User: The target is a bacterial alpha/beta hydrolase.

Target sequence: MAQIFIHGLDSSNQGTKARFFKENYPDMIIPNFGGPLQERLEKLEKVLSGRSTINLIGSSFGGLMATIFAMDHPDRVKNLILLAPALPMLEALPEKREKIIPNPTWLYHGTEDTLLPLDTVIPVAQRIFPSLHLHVVEDDHMLHNTFRDIPWDELLTGS

Starting minibinder: MEEVLKKLKEALEKENFEGAMKLVVDRARKSDDPEDLKEFFENVRKVLEEMPSEQIKGIEDFYLLMKPIFIHAIRKRERRERRR

Structure prediction before any mutation:
């Protein structure tokens, strides 16, 4: 079993969420990503090479990356946990936008998210995730009030 | 509009893509007019086409993310006007 956290576009593996996971889940894989989407996806493939039963946690752009990985490798993914994911971009990726991801998926998104408006994310999520646990919460894009209250032990250890 | 597009260009030059997203989405949210949103999206497109994409990687990803957000926003306002 492997656990991975995938940070957002302008963030890094030194960000607040990444540090939380380093401190509380020392075996979690927390790579640093940069550059355009294709390069990030190539690195993600390399980092996860040979692994199965993977729990993916993705934030913002990292949520899009996690979703694409699960589309391409559903048999290797256990749980998908998405934090304010950049799912609208799937509408602009014609080979990806119609795929269904059967994996159990938890999605947390803030009603006050000014970067990724809720109504651009949720319809995409409801279309592609038949096993969706949707948590629409009163919070901003960073999920400042919600992030630490997510039951991480349950989501990551429920194997 | 001109001030937002100037700030957008400055943010993209610094590779501050989340800041660029915020500028675009905030401006789009303040408009109730689908024709204004179409004009704003076209001007955003023009700014992105003028950017040195070989030097500023990520311009294409920014466009691909913004495009469906704009299309959704325009369709939402058009539905409100027609109530359909």
């Amino acid at each position: 079993m492997a656990q991975i956290f995938i940070h957002g576009l302008d963030s890094s593996n030194q960000g607040t969420k990444a540090r939380f996971f380093k401190e509380n889940y020392p075996d979690m894989i927390i790579p640093n990503f940069g550059g355009p989407l294709q390069e990030r996806l190539e690195k993600l493939e390399k980092v996860l090479s040979g692994r199965s039963t993977i729990n993916l946690i993705g934030s913002s752009f990292g949520g899009l990356m996690a979703t694409i990985f699960a589309m391409d490798h559903p048999d290797r993914v256990k749980n998908l946990i998405l934090l304010a994911p950049a799912l609208p971009m799937l509408e602009a990726l014609p080979e990806k936008r119609e795929k269904i991801i059967p994996n159990p998926t938890w999605l947390y998104h803030g009603t006050e998210d000014t970067l990724l408006p809720l109504d651009t994310v949720i319809p995409v999520a409801q279309r592609i995730f038949p096993s969706l646990h949707l948590h629409v919460v009163e919070d901003d894009h960073m999920l400042h009030n919600t992030f630490r209250d997510i039951p991480w032990d349950e989501l990551l250890t429920g194997s | 509009m001109e001030e937002v597009l100037k700030k957008l260009k400055e943010a993209l030059e610094k590779e501050n893509f989340e800041g660029a997203m915020k500028l675009v989405v905030d401006r789009a949210r303040k408009s109730d007019d689908p024709e204004d949103l179409k004009e704003f999206f076209e001007n955003v497109r023009k700014v992105l086409e003028e950017m040195p994409s070989e030097q500023i990687k990520g311009i294409e990803d920014f466009y691909l993310l913004m495009k469906p957000i704009f299309i959704h926003a325009i369709r939402k306002r058009e539905r409100r006007e027609r109530r359909r």

Reply: All structures and binding effects here are computed estimates, untested by experiment.

User: Could M21S boost the binder's predicted affinity for the target?

Reply: No, it is predicted to reduce binding sharply. M21, in the binder's helix 2, packs on the target's loop residues L115 and L116, whereas serine only grazes L115. A small polar side chain probably leaves these leucines poorly covered. The starting design remains the reference.

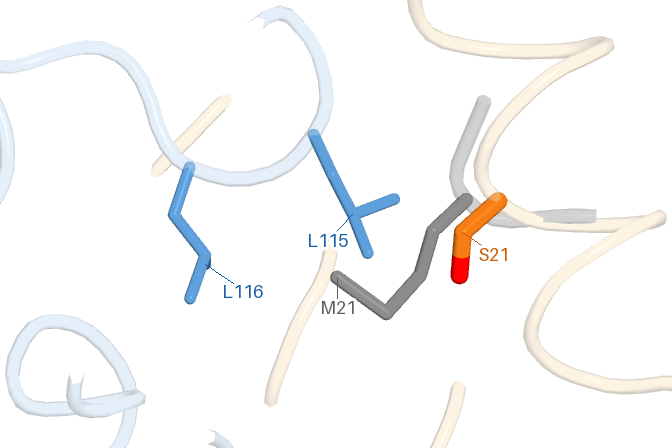
M21S near target L115 and L116, with the old side chain gray, the new one orange and target residues blue. Here and below, any dashes link polar atoms that lie close in one sampled model; some don't hold up in repeat predictions, and the text doesn't count them.

User: Should I prioritize K22W/L64Q/K76H?

Reply: No, predicted binding falls steeply. In the reference, K22 brushes the target's T114 and L115, while in helix 4, L64 packs on target M89 and A92 and K76 forms a salt bridge with target D119. The variant cannot be placed reliably, so its contacts are unknown. Added bulk, lost hydrophobicity or lost charge could each contribute.

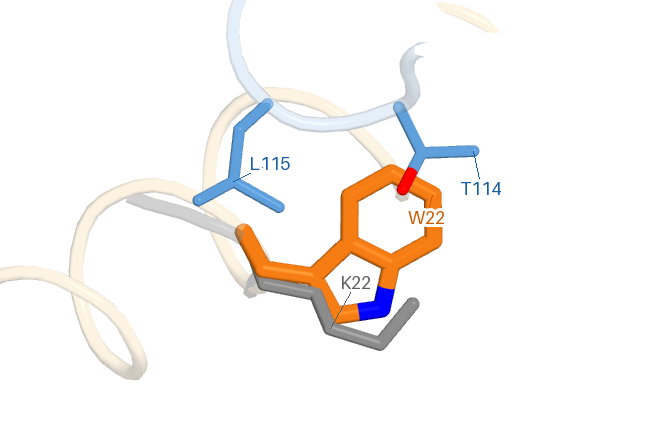
K22W beside target T114 and L115, with the variant laid onto the earlier design's pose.

User: Up, down or flat: binding after L65F?

Reply: Far down, by prediction. L65 in helix 4 packs on the target's M89 and L116, and with phenylalanine no dependable binding arrangement emerges. Both side chains are hydrophobic, so the rigid ring may simply be too large for the space.

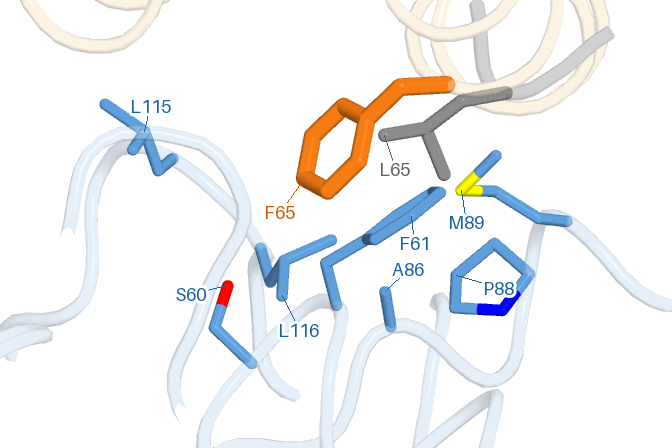
L65F among target S60, F61, A86, P88, M89, L115 and L116.

User: True or false: relative to the reference, N16K would favor binding.

Reply: True, binding is predicted to improve, and this variant becomes the reference. The loop position just before helix 2 makes only glancing contact with the target's D10, before and after. The contacts don't explain the gain, though lysine's positive charge might attract that aspartate from a distance.

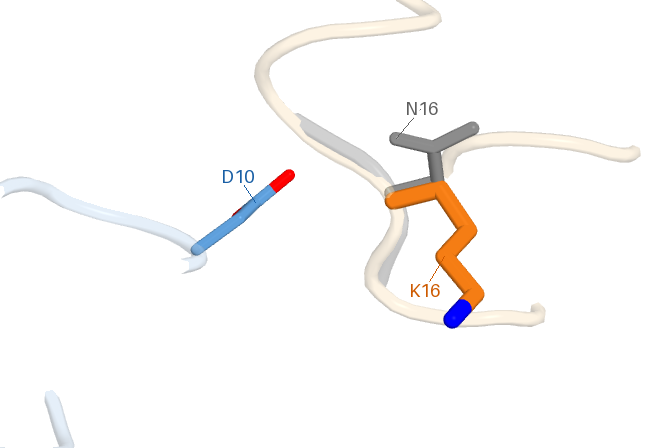
N16K near target D10.

User: Is K22Q/G58N/H72T worth synthesizing for tighter binding?

Reply: Yes, it is expected to bind better and becomes the new reference. Q22 keeps lysine's packing on the target's L115 and adds a hydrogen bond to T114. In a binder loop, G58 has no steady contact, but N58 rests on target L9 and hydrogen-bonds to the backbone of G35. In helix 4, T72 retains target T120 while giving up histidine's hydrogen bond and packing with D119. The binder's L65 also gains packing on P88 and L116. The new hydrogen bonds plausibly help, but no single change can be credited.

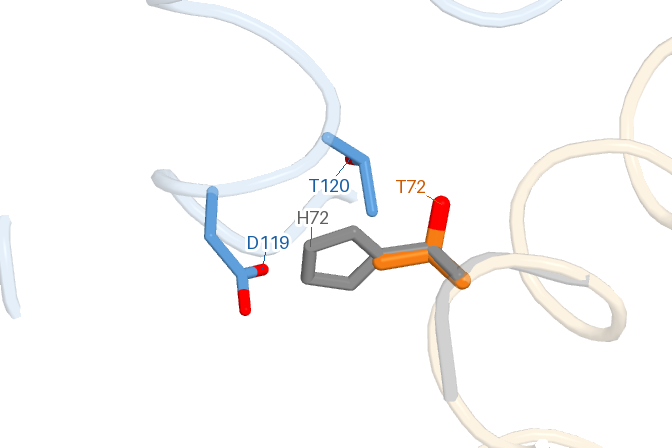
H72T beside target D119 and T120.

User: Is L64G predicted to bind more strongly?

Reply: No, it is expected to bind far more weakly. Leucine packs on the target's M89 and A92, which glycine hardly reaches. The binder's L65 and I69 also lose target P88, and its P68 loses A92. Removing the side chain probably leaves a gap, and glycine's flexibility may loosen helix 4.

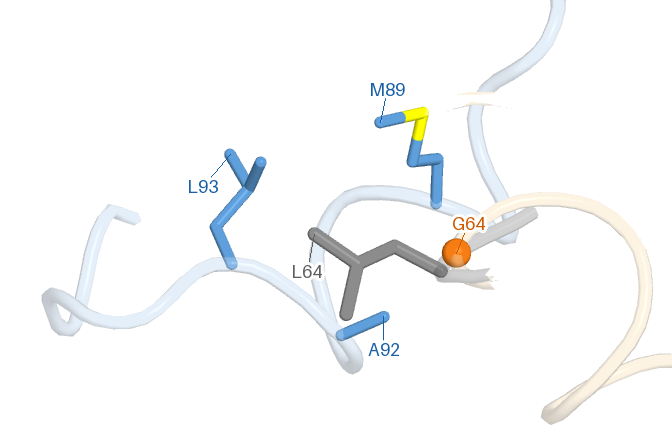
L64G near target M89, A92 and L93.

User: Could L64A boost the predicted affinity?

Reply: No, modeled binding drops, though less than with glycine. Alanine keeps the target's M89, but both it and the binder's P68 lose A92. The order of leucine, alanine, then glycine suggests that this position needs nonpolar bulk. L64 stays.

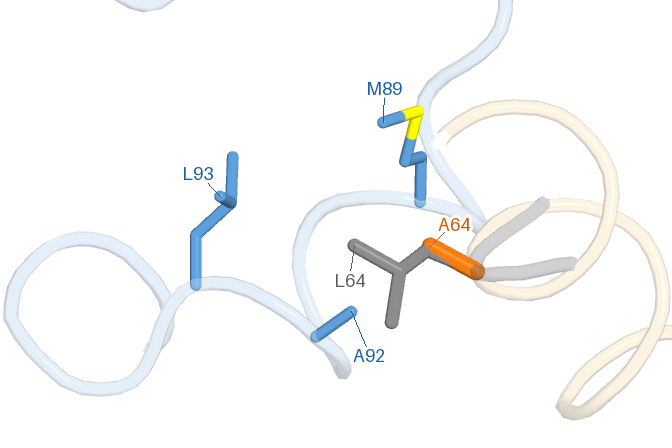
L64A near target M89, A92 and L93.

User: Should I prioritize F17M?

Reply: There is no particular reason to, as predicted binding is about the same. At this helix 2 position, both residues pack on the target's L9 and hydrogen-bond to D10 through the backbone. An aromatic ring seems unnecessary when another sizable hydrophobic side chain replaces it. The reference keeps F17.

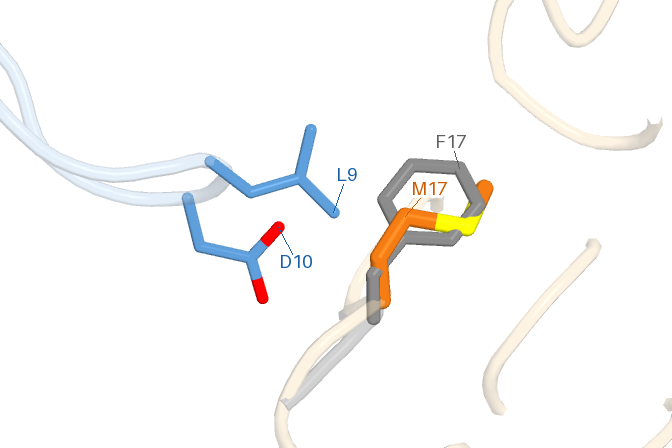
F17M beside target L9 and D10.

User: Up, down or flat after F17N/M21L/K57V?

Reply: Sharply down in the prediction. N17 keeps phenylalanine's contacts and adds a hydrogen bond to the target's D10, and L21 packs on L115 as methionine does. In the loop, V57 rests on target G35, where lysine grazes P36, and the binder's N58 picks up P36. However, binder D61 loses target F61, and binder L65 loses P88 and L116. Disturbed helix 4 packing may outweigh the added bond, but the responsible change is unclear.

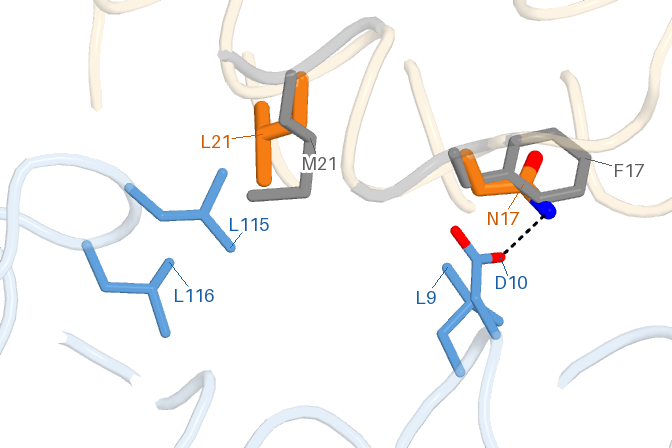
F17N and M21L with target L9, D10, L115 and L116.

User: True or false: R29Q would favor binding.

Reply: False; modeled binding is essentially unaffected. R29 in helix 2 brushes the target's T114, and glutamine brushes P117 instead. Such marginal contact probably leaves little to gain or lose in this reference, which keeps R29.

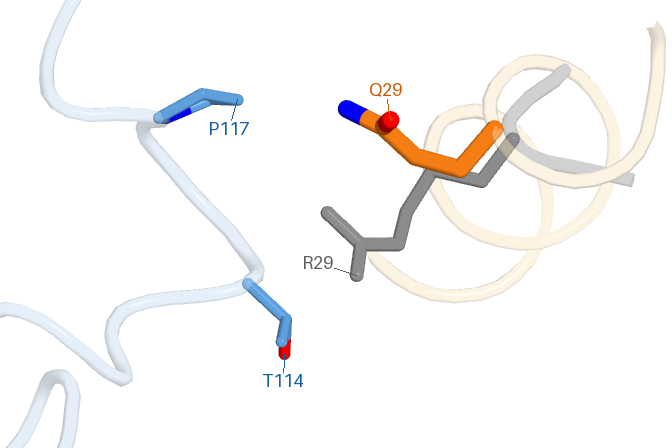
R29Q near target T114 and P117.

User: Is D61T worth synthesizing?

Reply: No, it is predicted to bind much worse. D61 in helix 4 hydrogen-bonds to the backbone of the target's L37 and packs on L37, F61 and M89. Threonine keeps the bond and F61, but trades the L37 and M89 packing for L9. The binder's N58 loses its bond to G35, L64 loses A92 and L65 loses P88. New contacts from binder F17 to target D10 and a salt bridge from binder K57 to target E39 apparently cannot compensate. Aspartate's shape or charge may help seat this whole region.

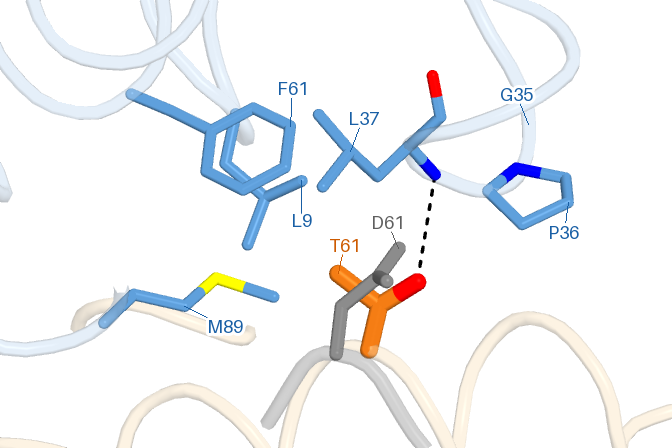
D61T among target L9, G35, P36, L37, F61 and M89.

User: Is P68E predicted to bind more strongly?

Reply: No, its computed binding is far weaker. P68 in helix 4 nestles against the target's P88, E91 and A92, and the variant has no reliable modeled placement. Glutamate could be repelled by E91, and removing proline may also alter the helix's shape.

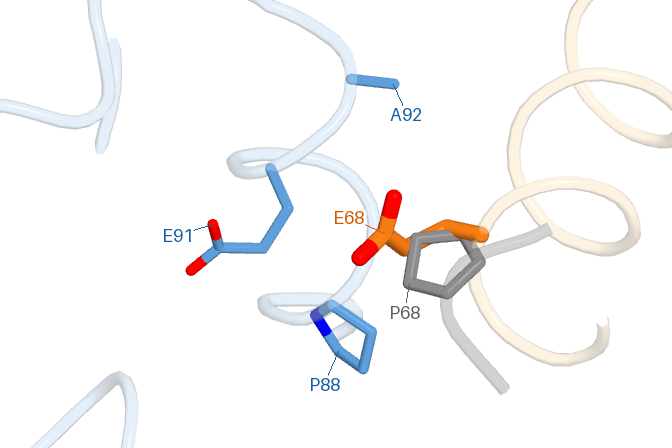
P68E near target P88, E91 and A92.

User: Could K16Q/K57R/D61N boost the predicted affinity?

Reply: No, it is expected to reduce binding greatly. Q16, like lysine, only skims the target's D10. R57 packs more fully on P36 and forms a salt bridge with E39. N61 hydrogen-bonds to the backbones of target G35 and L37 and packs on L9, P36 and F61, but loses the L37 and M89 packing. The binder's L65 loses P88 and L116, and its P68 loses E91. The resemblance to D61T points toward the missing aspartate, though this variant also removes the helpful K16, so the cause isn't isolated.

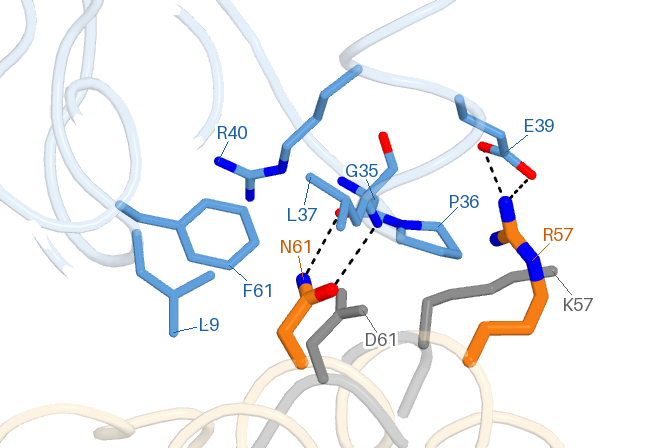
D61N and K57R with target L9, G35, P36, L37, E39, R40 and F61.

User: Should I prioritize V25L?

Reply: Yes, predicted binding rises, and this variant becomes the reference. V25 in helix 2 scarcely reaches the target's T114 and L115, while the longer leucine packs on L115. The binder's R29 also gains a hydrogen bond to the T114 backbone. The added reach probably settles helix 2 against this loop.

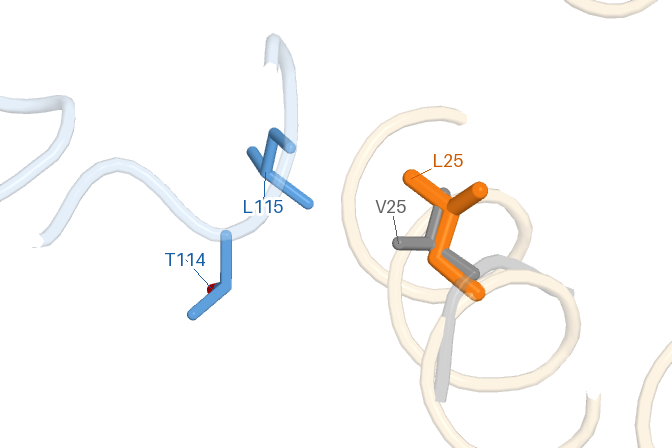
V25L beside target T114 and L115.

User: Up, down or flat after E18D?

Reply: Flat, by prediction, so E18 stays. Both acids at this helix 2 position pack on the target's D10 and L115 and make a backbone hydrogen bond to D10. Shortening the side chain still leaves a negative charge near D10, so any repulsion probably persists.

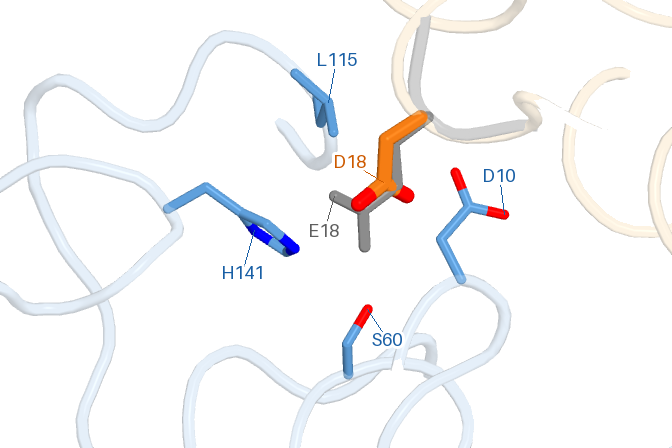
E18D near target D10, S60, L115 and H141.

User: True or false: I69S would favor binding.

Reply: False; it is predicted to weaken binding. I69 in helix 4 packs on the target's P88 and T120, whereas serine only brushes L115, P117 and T120. The binder's L65 also loses A86 and P88, and its P68 loses E91. Isoleucine's bulk seems to support its neighbors' packing as well as its own, and it stays.

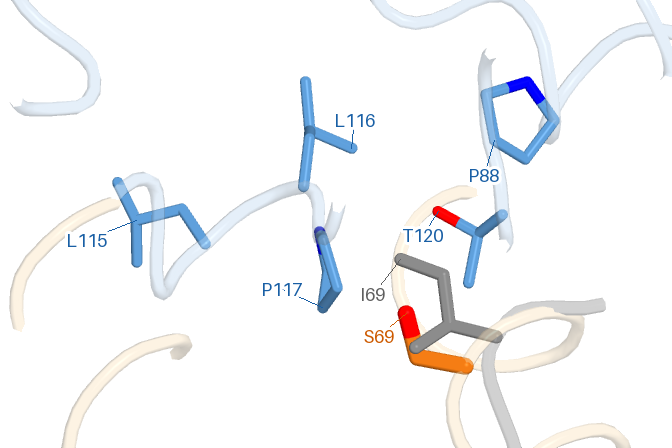
I69S near target P88, L115, L116, P117 and T120.

User: Which design is best overall?

Reply: The one carrying N16K/K22Q/V25L/G58N/H72T. It has a confidently modeled interface and is predicted to bind far better than the start.

Final sequence: MEEVLKKLKEALEKEKFEGAMQLVLDRARKSDDPEDLKEFFENVRKVLEEMPSEQIKNIEDFYLLMKPIFITAIRKRERRERRR

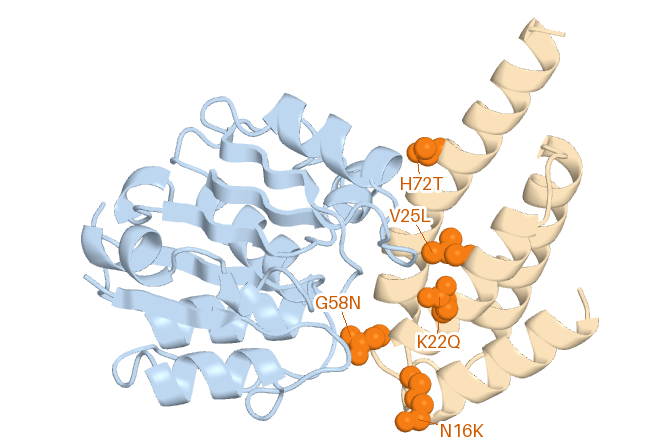
The final complex, with the target pale blue, the binder pale orange and side chains that differ from the start as orange spheres.

User: What does this target want from a binder?

Reply: The predictions favor well-fitted nonpolar side chains on two helices. In helix 4, the binder's L64, L65, P68 and I69 cover the target patch around P88, M89 and A92. In helix 2, M21 and L25 cover target L115, while phenylalanine or methionine at 17 covers L9.

Among polar residues, the predictions favor D61 at the backbone of target L37, lysine at 16, and Q22, N58 and T72 as a group. K76 pairs with target D119, though its contribution isn't isolated. Position 18 accepts either acid, and 29 tolerates glutamine, at least alongside V25.

They disfavor small side chains at 21, 64 and 69, phenylalanine at 65, glutamate at 68 and threonine at 61. Extra hydrogen bonds or salt bridges are not expected to rescue a variant that loses helix 4's packing.